The surface this binder covers is mostly loop and short helix, a hydrophobic patch bordered by charged side chains. It belongs to a ferrous iron transporter FeoA-like domain-containing protein from Desulfobulbales.

Target sequence: MHCCCGTERKGTGLSSSFPLAFAGEGEKVKIVFFRGGAVMRERLLSMGICPEDEIVIVQKHDGGAVLVAREGNRVALGGGMAHKINVIRC

The binder is a 90-residue minibinder that meets this surface with its third and fourth helices and the loop between them.

Starting sequence: SRRAARRLVLELQELLYQGRPGEAFRVAERRLREFGLSERTRRRAERFLREFIKAFVMYLRLGEASEEADRAIGQHMIDEVVRIIREGQQ

Computed backbone of the complex, before any changes:
């Protein structure tokens, strides 16, 4: 079951979206969808990372890991997760 | 300058598909000197491209590469290089 903000998707973001791992520091992006199946999706949702959320990349680390800010709270995402989160630029 | 950024990103992607990340680093450094940037802006763009190269190596190793994804990643990278340059010019 998706979180309530993620149950209504926009179809237009899929073809232009890219993995979060390629976002630059300071960039604001919106989460469109997750890759990697139900297990990865449940993991990300449990961390409070939902489709349609807007996040800012605070720092990037070796291995593709990123520190992001969501509504003032910071969340650390591993490199594998950052490649599985598709985003569009805001 | 957008044309130059596009040429650079495509060149980097080609080198990375050939398994030549060391050369990709050198090309990025060399090409950025041709943009006529302040040292601060050049170092910022250089750092961004180094992170791009590392992320792209991981992306290829994950085995999920596609032409659509390559194009979206490339377009995003071009846009970011252009943005970094513009911000440096105020």
């Amino acid at each position: 079951m998706h979180c309530c903000c993620g149950t209504e998707r926009k179809g237009t973001g899929l073809s232009s979206s890219f993995p979060l791992a390629f976002a630059g520091e300071g960039e604001k992006v919106k989460i469109v969808f997750f890759r990697g199946g139900a297990v990865m999706r449940e993991r990300l949702l449990s961390m409070g990372i939902c489709p349609e959320d807007e996040i800012v990349i605070v720092q990037k680390h070796d291995g593709g890991a990123v520190l992001v800010a969501r509504e003032g709270n910071r969340v650390a995402l591993g490199g594998g997760m950052a490649h599985k989160i598709n985003v569009i630029r805001c | 300058s957008r044309r130059a950024a596009r040429r650079l990103v495509l060149e980097l992607q080609e080198l990375l598909y050939q398994g030549r990340p060391g050369e990709a680093f050198r090309v990025a450094e060399r090409r950025l000197r041709e943009f006529g940037l302040s040292e601060r802006t050049r170092r910022r763009a250089e750092r961004f491209l180094r992170e791009f190269i590392k992320a792209f190596v991981m992306y290829l190793r994950l085995g999920e590469a596609s032409e659509e994804a390559d194009r979206a990643i490339g377009q995003h990278m071009i846009d970011e290089v252009v943005r970094i340059i513009r911000e440096g010019q105020q």

On the target, Phe18, Pro19 and Phe22 form the patch, and the charged border includes Glu25, Glu27, Asp62 and Arg89. Every structure and every verdict on binding here is computed, and none is measured. Each mutant is made from, and compared with, the reference, meaning the best design so far.

Q: What happens when binder phenylalanine 52, in helix 3, changes to glycine?

A: Predicted affinity rises sharply, and this mutant becomes the reference. Phe52 rests against target Phe22, which glycine only grazes. Binder Met77 also leaves Phe22, while binder Ala55 gains contact with target Ala21. Removing the ring probably relieves crowding and lets the helix settle.

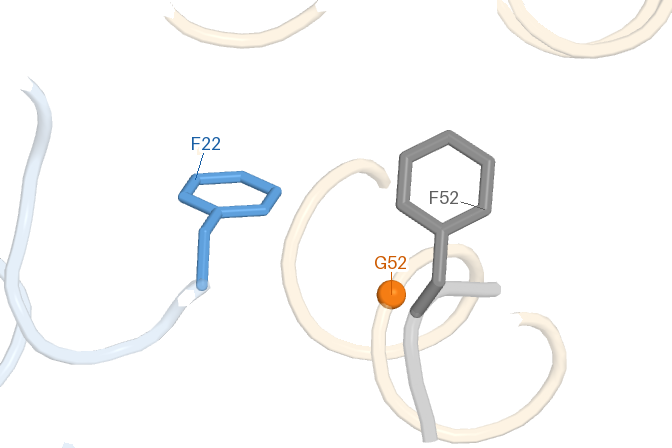
Phenylalanine 52 to glycine beside target Phe22, with the old side chain gray, the new one orange and target residues blue. Here and below, any dashes link polar atoms that lie close in one sampled model; only those that persist from model to model count as bonds in the text.

Q: How does leucine 62 to alanine, further along helix 3, fare?

A: The mutant is predicted to bind more weakly, so leucine stays. Leu62 leans on target His83, whereas alanine makes no lasting contact, presumably because its methyl group cannot span the gap.

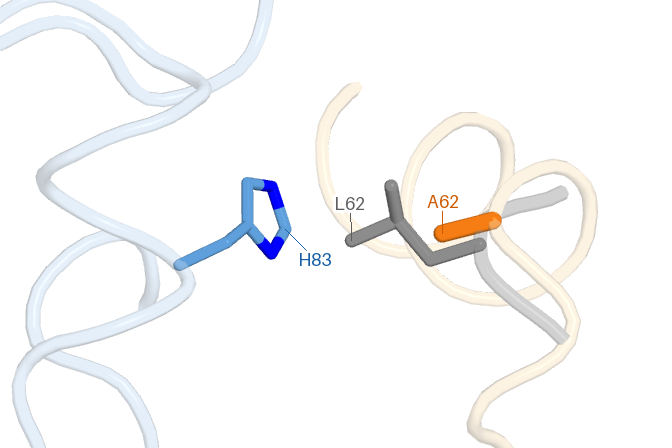
Leucine 62 to alanine, with target His83.

Q: What does glutamate 51 to serine do in the same helix?

A: It is predicted to boost binding and is carried forward. Glu51 puts a negative charge near target Asp62. Serine removes that likely repulsion and hydrogen-bonds to target Lys60, and either effect may help. The starting design's salt bridge between binder Arg47 and target Glu25 also reappears.

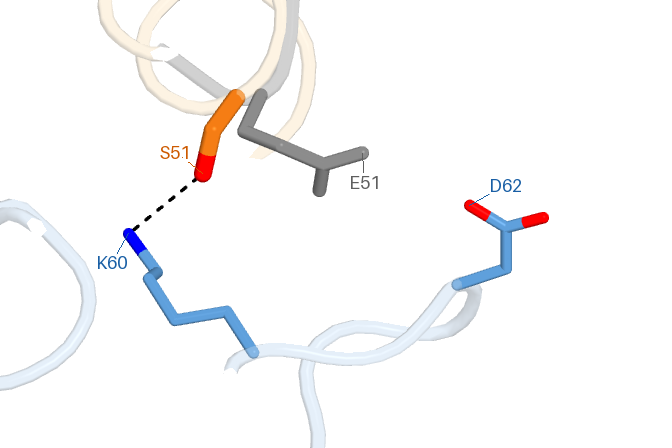
Glutamate 51 to serine, with target Lys60 and Asp62.

Q: In helix 4, what comes of changing glutamate 80 to phenylalanine?

A: This mutant is predicted to bind more tightly and becomes the reference. Glu80 forms a salt bridge with target Arg89 but also lies near the negative Glu27. Phenylalanine instead lies against target Gly24 and Glu27, and binder Arg83 gains a hydrogen bond to the backbone of target Gly26. A flat, neutral ring seems to suit this spot, even at the cost of a salt bridge.

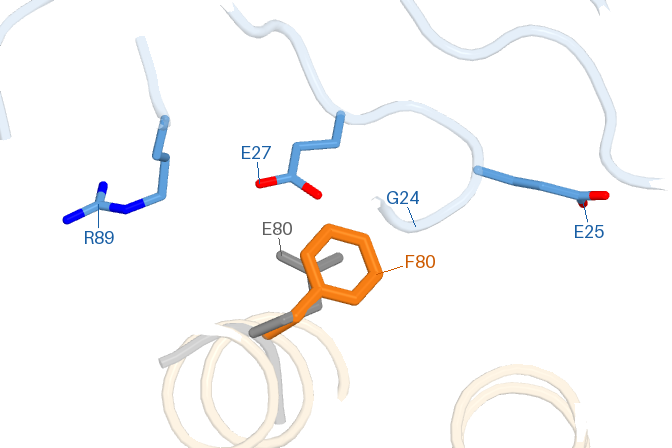
Glutamate 80 to phenylalanine, with target Gly24, Glu25, Glu27 and Arg89.

Q: What if glycine 52 changes to serine?

A: Predicted affinity holds about level, and glycine stays. Both residues only brush target Phe22, so there appears to be room for a small side chain.

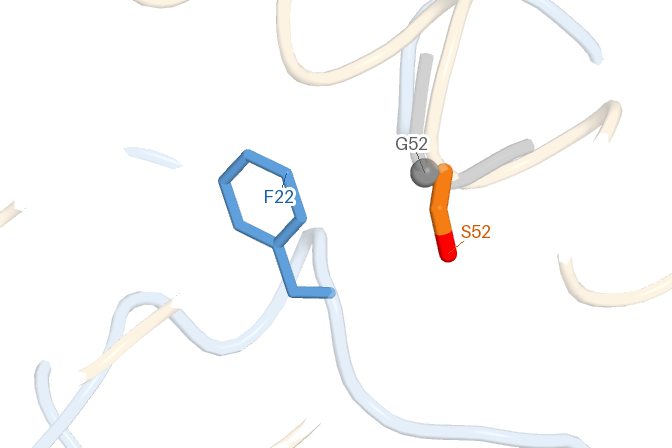
Glycine 52 to serine, with target Phe22.

Q: How does the model treat phenylalanine 56 to tyrosine, in helix 3?

A: It finds the mutant about as likely to bind, so the reference stands. Either ring contacts target Phe22, and the added hydroxyl picks up no partner on the target.

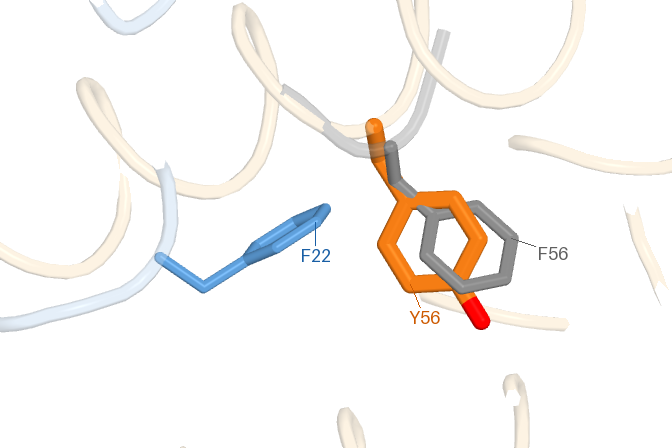
Phenylalanine 56 to tyrosine, with target Phe22.

Q: What is the effect of glutamate 64 to aspartate, in the binder's loop?

A: Predicted binding is essentially unchanged, and glutamate is kept. Glu64, paired with target Lys84 in the starting design, now forms a salt bridge with target Arg35. Aspartate is shorter but carries the same charge and makes the same bridge.

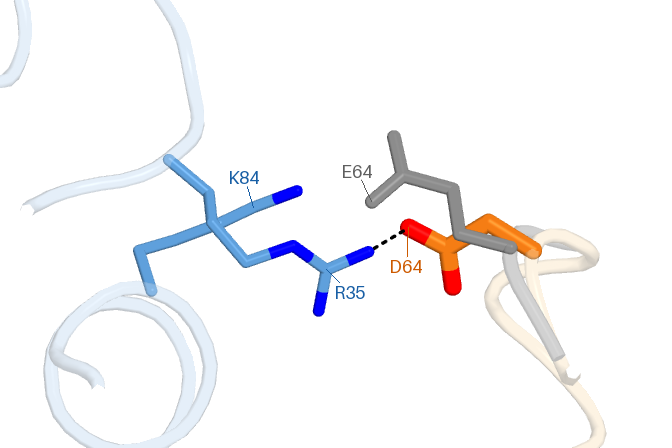
Glutamate 64 to aspartate, with target Arg35 and Lys84.

Q: What follows from changing phenylalanine 80 to arginine?

A: Predicted affinity falls, so phenylalanine remains. Arginine still touches target Glu27 and hydrogen-bonds to the Glu25 backbone, but no longer covers Gly24. Binder Arg83 loses its bond to target Gly26 and sits near the similarly positive target Arg89. These costs apparently outweigh the gains, which include a contact between binder Met58 and target Gly79.

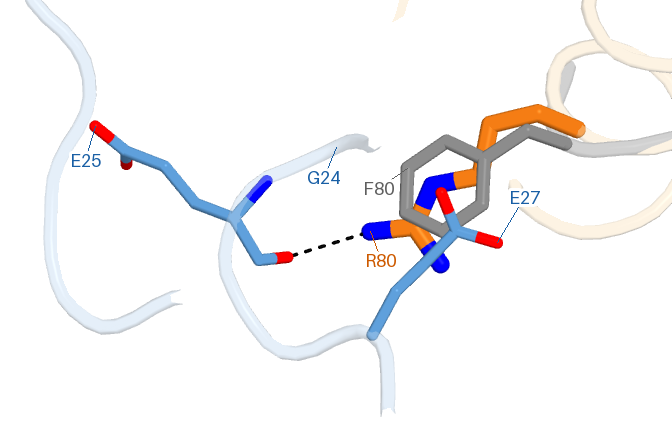
Phenylalanine 80 to arginine, with target Gly24, Glu25 and Glu27.

Q: How about histidine 76 to leucine, in helix 4?

A: By the model, this mutant is far less likely to bind, and it is set aside. His76 nestles against target Phe18 and Phe22 while hydrogen-bonding to Glu27 and the Phe22 backbone. Leucine's side chain cannot form such bonds, which may be why the mutant has no reliable placement on the target.

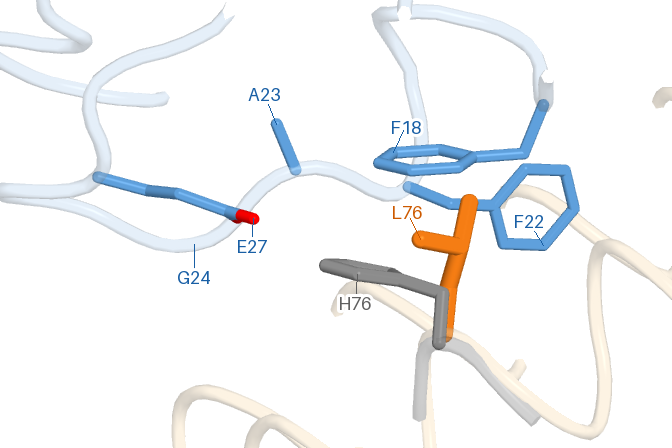
Histidine 76 to leucine, laid onto the reference's pose, with target Phe18, Phe22 and Glu27.

Q: One turn earlier in that helix, what does alanine 72 to tyrosine do?

A: It is predicted to diminish binding greatly, so alanine stays. Ala72 touches target Ser16. Tyrosine reaches Ser15 as well, but binder Arg83 loses its bond to target Gly26. The bulky ring may push the helix out of position, though the contacts alone hardly explain so large a drop.

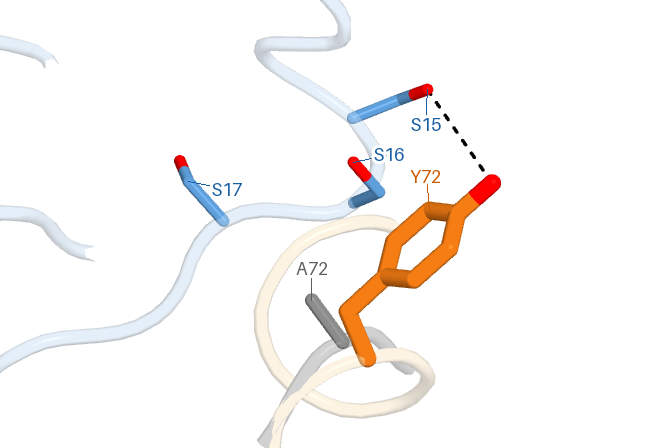
Alanine 72 to tyrosine, with target Ser15, Ser16 and Ser17.

Q: What happens with glycine 52 to proline?

A: Predicted affinity falls steeply, and the mutation is dropped. With glycine, this position skims target Phe22; with proline, the model cannot place the binder with any certainty. Proline lacks the backbone hydrogen used in helical hydrogen bonds, so it probably distorts helix 3.

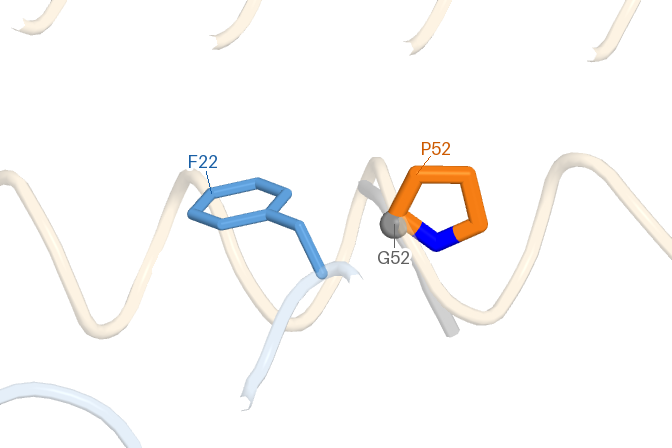
Glycine 52 to proline, with target Phe22.

Q: How does alanine 55 to serine, also in helix 3, compare?

A: The two designs are predicted to bind about equally, and alanine is retained. Serine keeps the contacts with target Ala21 and Phe22 and adds a hydrogen bond to the Ala21 backbone. That bond may merely repay the cost of taking a hydroxyl out of water.

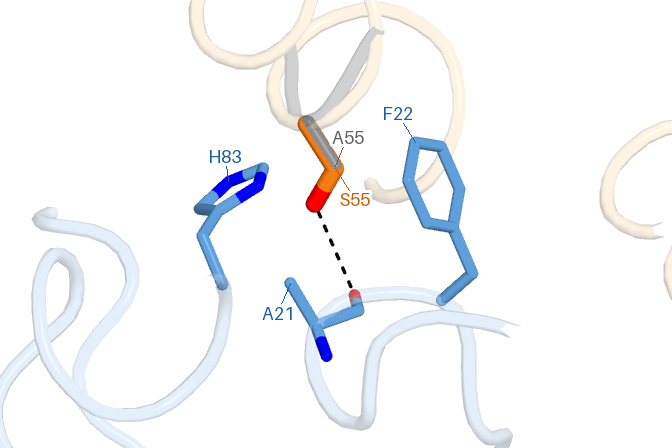
Alanine 55 to serine, with target Ala21, Phe22 and His83.

Q: A turn further on, what results from tyrosine 59 to phenylalanine?

A: The model makes this mutant less likely to bind, so tyrosine stays. Both rings meet target Phe22, and phenylalanine adds Pro19 and His83. The hydroxyl seems to matter, but the contacts do not show why.

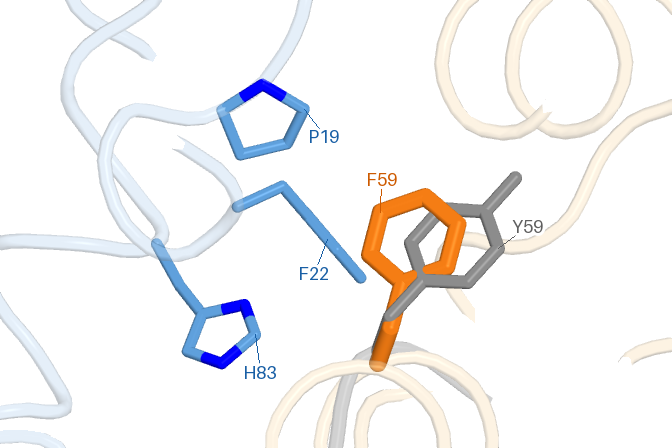
Tyrosine 59 to phenylalanine, with target Pro19, Phe22 and His83.

Q: Where does glycine 52 to tryptophan leave the design?

A: It is predicted to bind more weakly, and glycine is kept. Tryptophan presses on target Phe22, which glycine scarcely reaches, but binder His76 loses both its packing and its hydrogen bond there. Binder Arg47 also parts from target Glu25. As with phenylalanine, bulk here appears to displace more useful contacts.

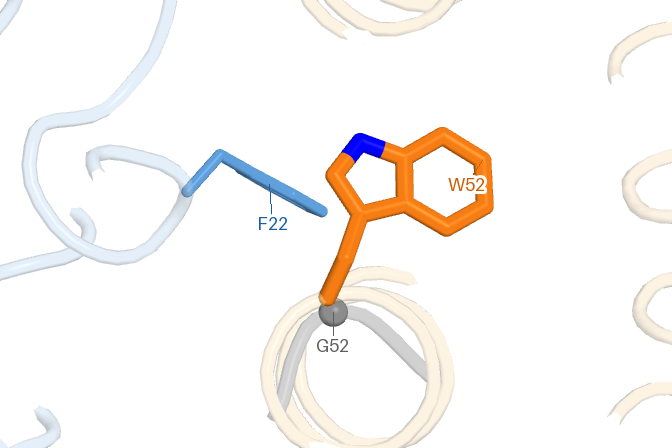
Glycine 52 to tryptophan, with target Phe22.

Q: What does phenylalanine 80 to asparagine bring?

A: Predicted affinity falls, leaving the reference in place. Asparagine hydrogen-bonds to target Glu27 but gives up the ring's packing on Gly24 and Glu27. Binder Arg83 again loses target Gly26 and lies against the positive Arg89. A small polar group seems a poor substitute for a broad nonpolar face.

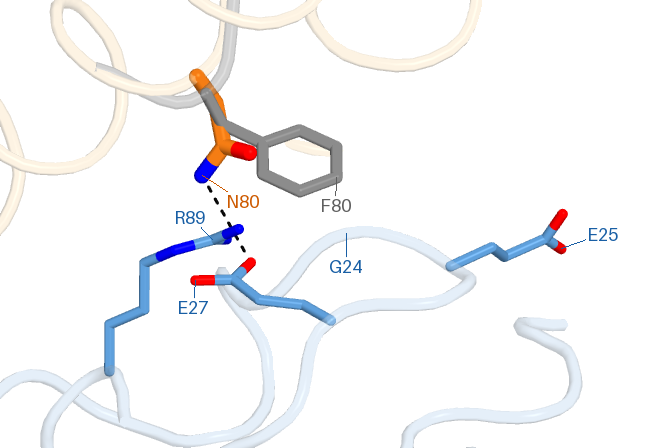
Phenylalanine 80 to asparagine, with target Gly24, Glu25, Glu27 and Arg89.

Q: How does isoleucine 73 to phenylalanine, in helix 4, turn out?

A: The mutant is much less likely to bind, by the model, and is not kept. Ile73 fits against target Pro19 and Phe22, while the mutant yields no trustworthy arrangement of the complex. Phenylalanine is also hydrophobic, so its size and shape are the likely trouble.

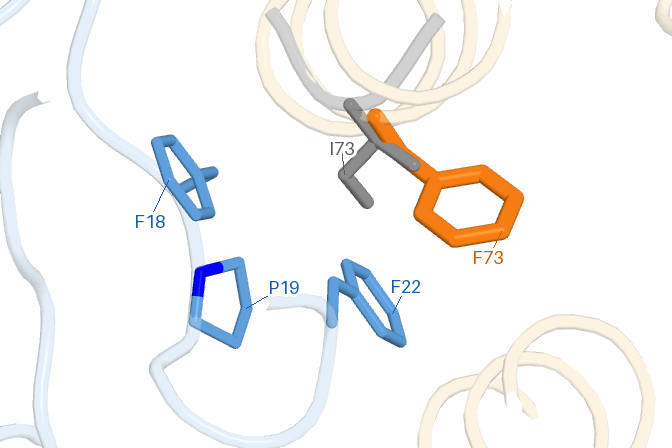
Isoleucine 73 to phenylalanine, with target Phe18, Pro19 and Phe22.

Q: In helix 3, what if phenylalanine 48 changes to arginine?

A: The mutation is predicted to diminish binding severely, so phenylalanine stays. Phe48 lies over target Gly24, where the lack of a side chain lets a ring approach the backbone. A flexible, charged arginine probably cannot reproduce that fit, and the mutant's position on the target is uncertain.

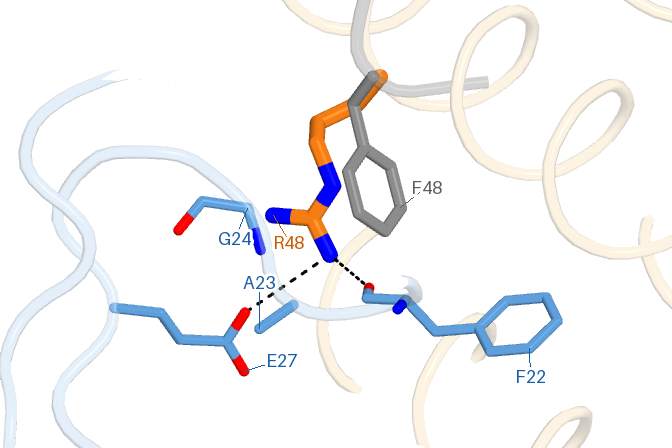
Phenylalanine 48 to arginine, with target Phe22, Ala23, Gly24 and Glu27.

Q: Back in the loop, what comes of glutamate 64 to tyrosine?

A: Predicted affinity hardly moves, and glutamate remains. Tyrosine rests against target Arg35 in place of the salt bridge, suggesting that this position does not need a negative charge.

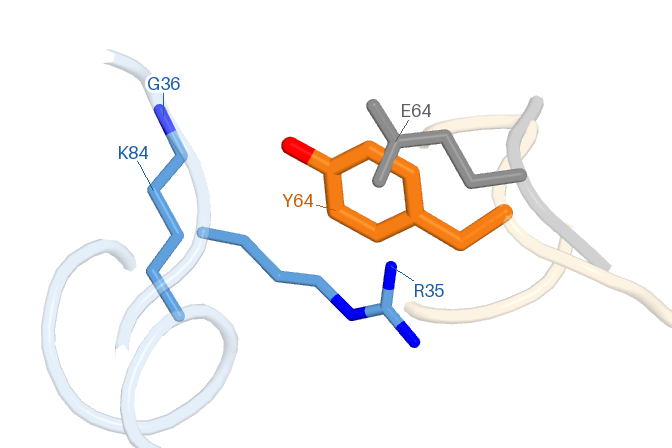
Glutamate 64 to tyrosine, with target Arg35, Gly36 and Lys84.

Q: What is the outcome of histidine 76 to tryptophan?

A: This mutant is predicted to bind far more weakly, so histidine is kept. No dependable bound structure emerges. Tryptophan can stack and donate a hydrogen bond, but is probably too large to match histidine's fit among target Phe18, Phe22 and Glu27. Together with leucine, this suggests that both shape and hydrogen bonding count.

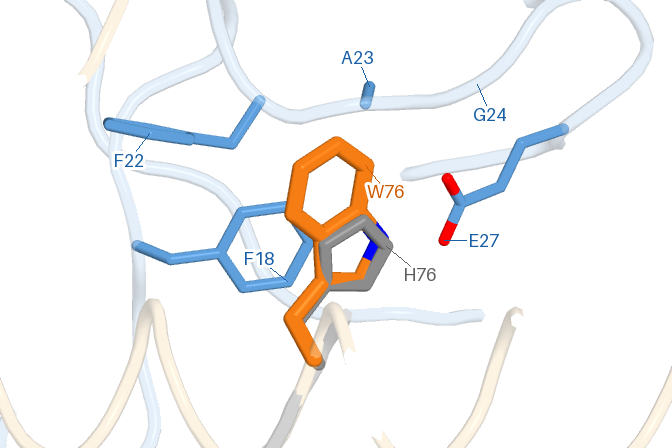
Histidine 76 to tryptophan, laid onto the reference's pose, with target Phe18, Phe22 and Glu27.

The best design overall combines phenylalanine 52 to glycine, glutamate 51 to serine and glutamate 80 to phenylalanine. It is predicted to bind far more tightly than the starting design, with a confidently modelled interface.

Final sequence: SRRAARRLVLELQELLYQGRPGEAFRVAERRLREFGLSERTRRRAERFLRSGIKAFVMYLRLGEASEEADRAIGQHMIDFVVRIIREGQQ

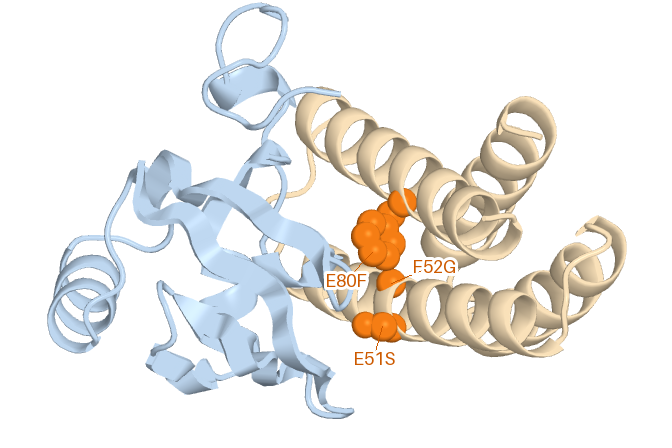
The whole final complex, with the target pale blue, the binder pale orange and the side chains that differ from the start as orange spheres.

The predictions favor a binder that fits closely around target Phe22 without crowding it. On the binder, that means a compact, hydrogen-bonding histidine at 76, isoleucine at 73, tyrosine at 59 and either phenylalanine or tyrosine at 56. Small residues belong beside them: glycine or serine at 52, alanine or serine at 55, and alanine at 72. Phenylalanines at 48 and 80 cover target Gly24, and leucine at 62 reaches target His83.

At the charged border, the predictions favor neutral serine over glutamate at binder position 51, while position 64 accepts either acidic residue or tyrosine. They argue against large rings at 52, 72 and 73, proline at 52, leucine or tryptophan at 76, and charged or small polar replacements for the rings over target Gly24.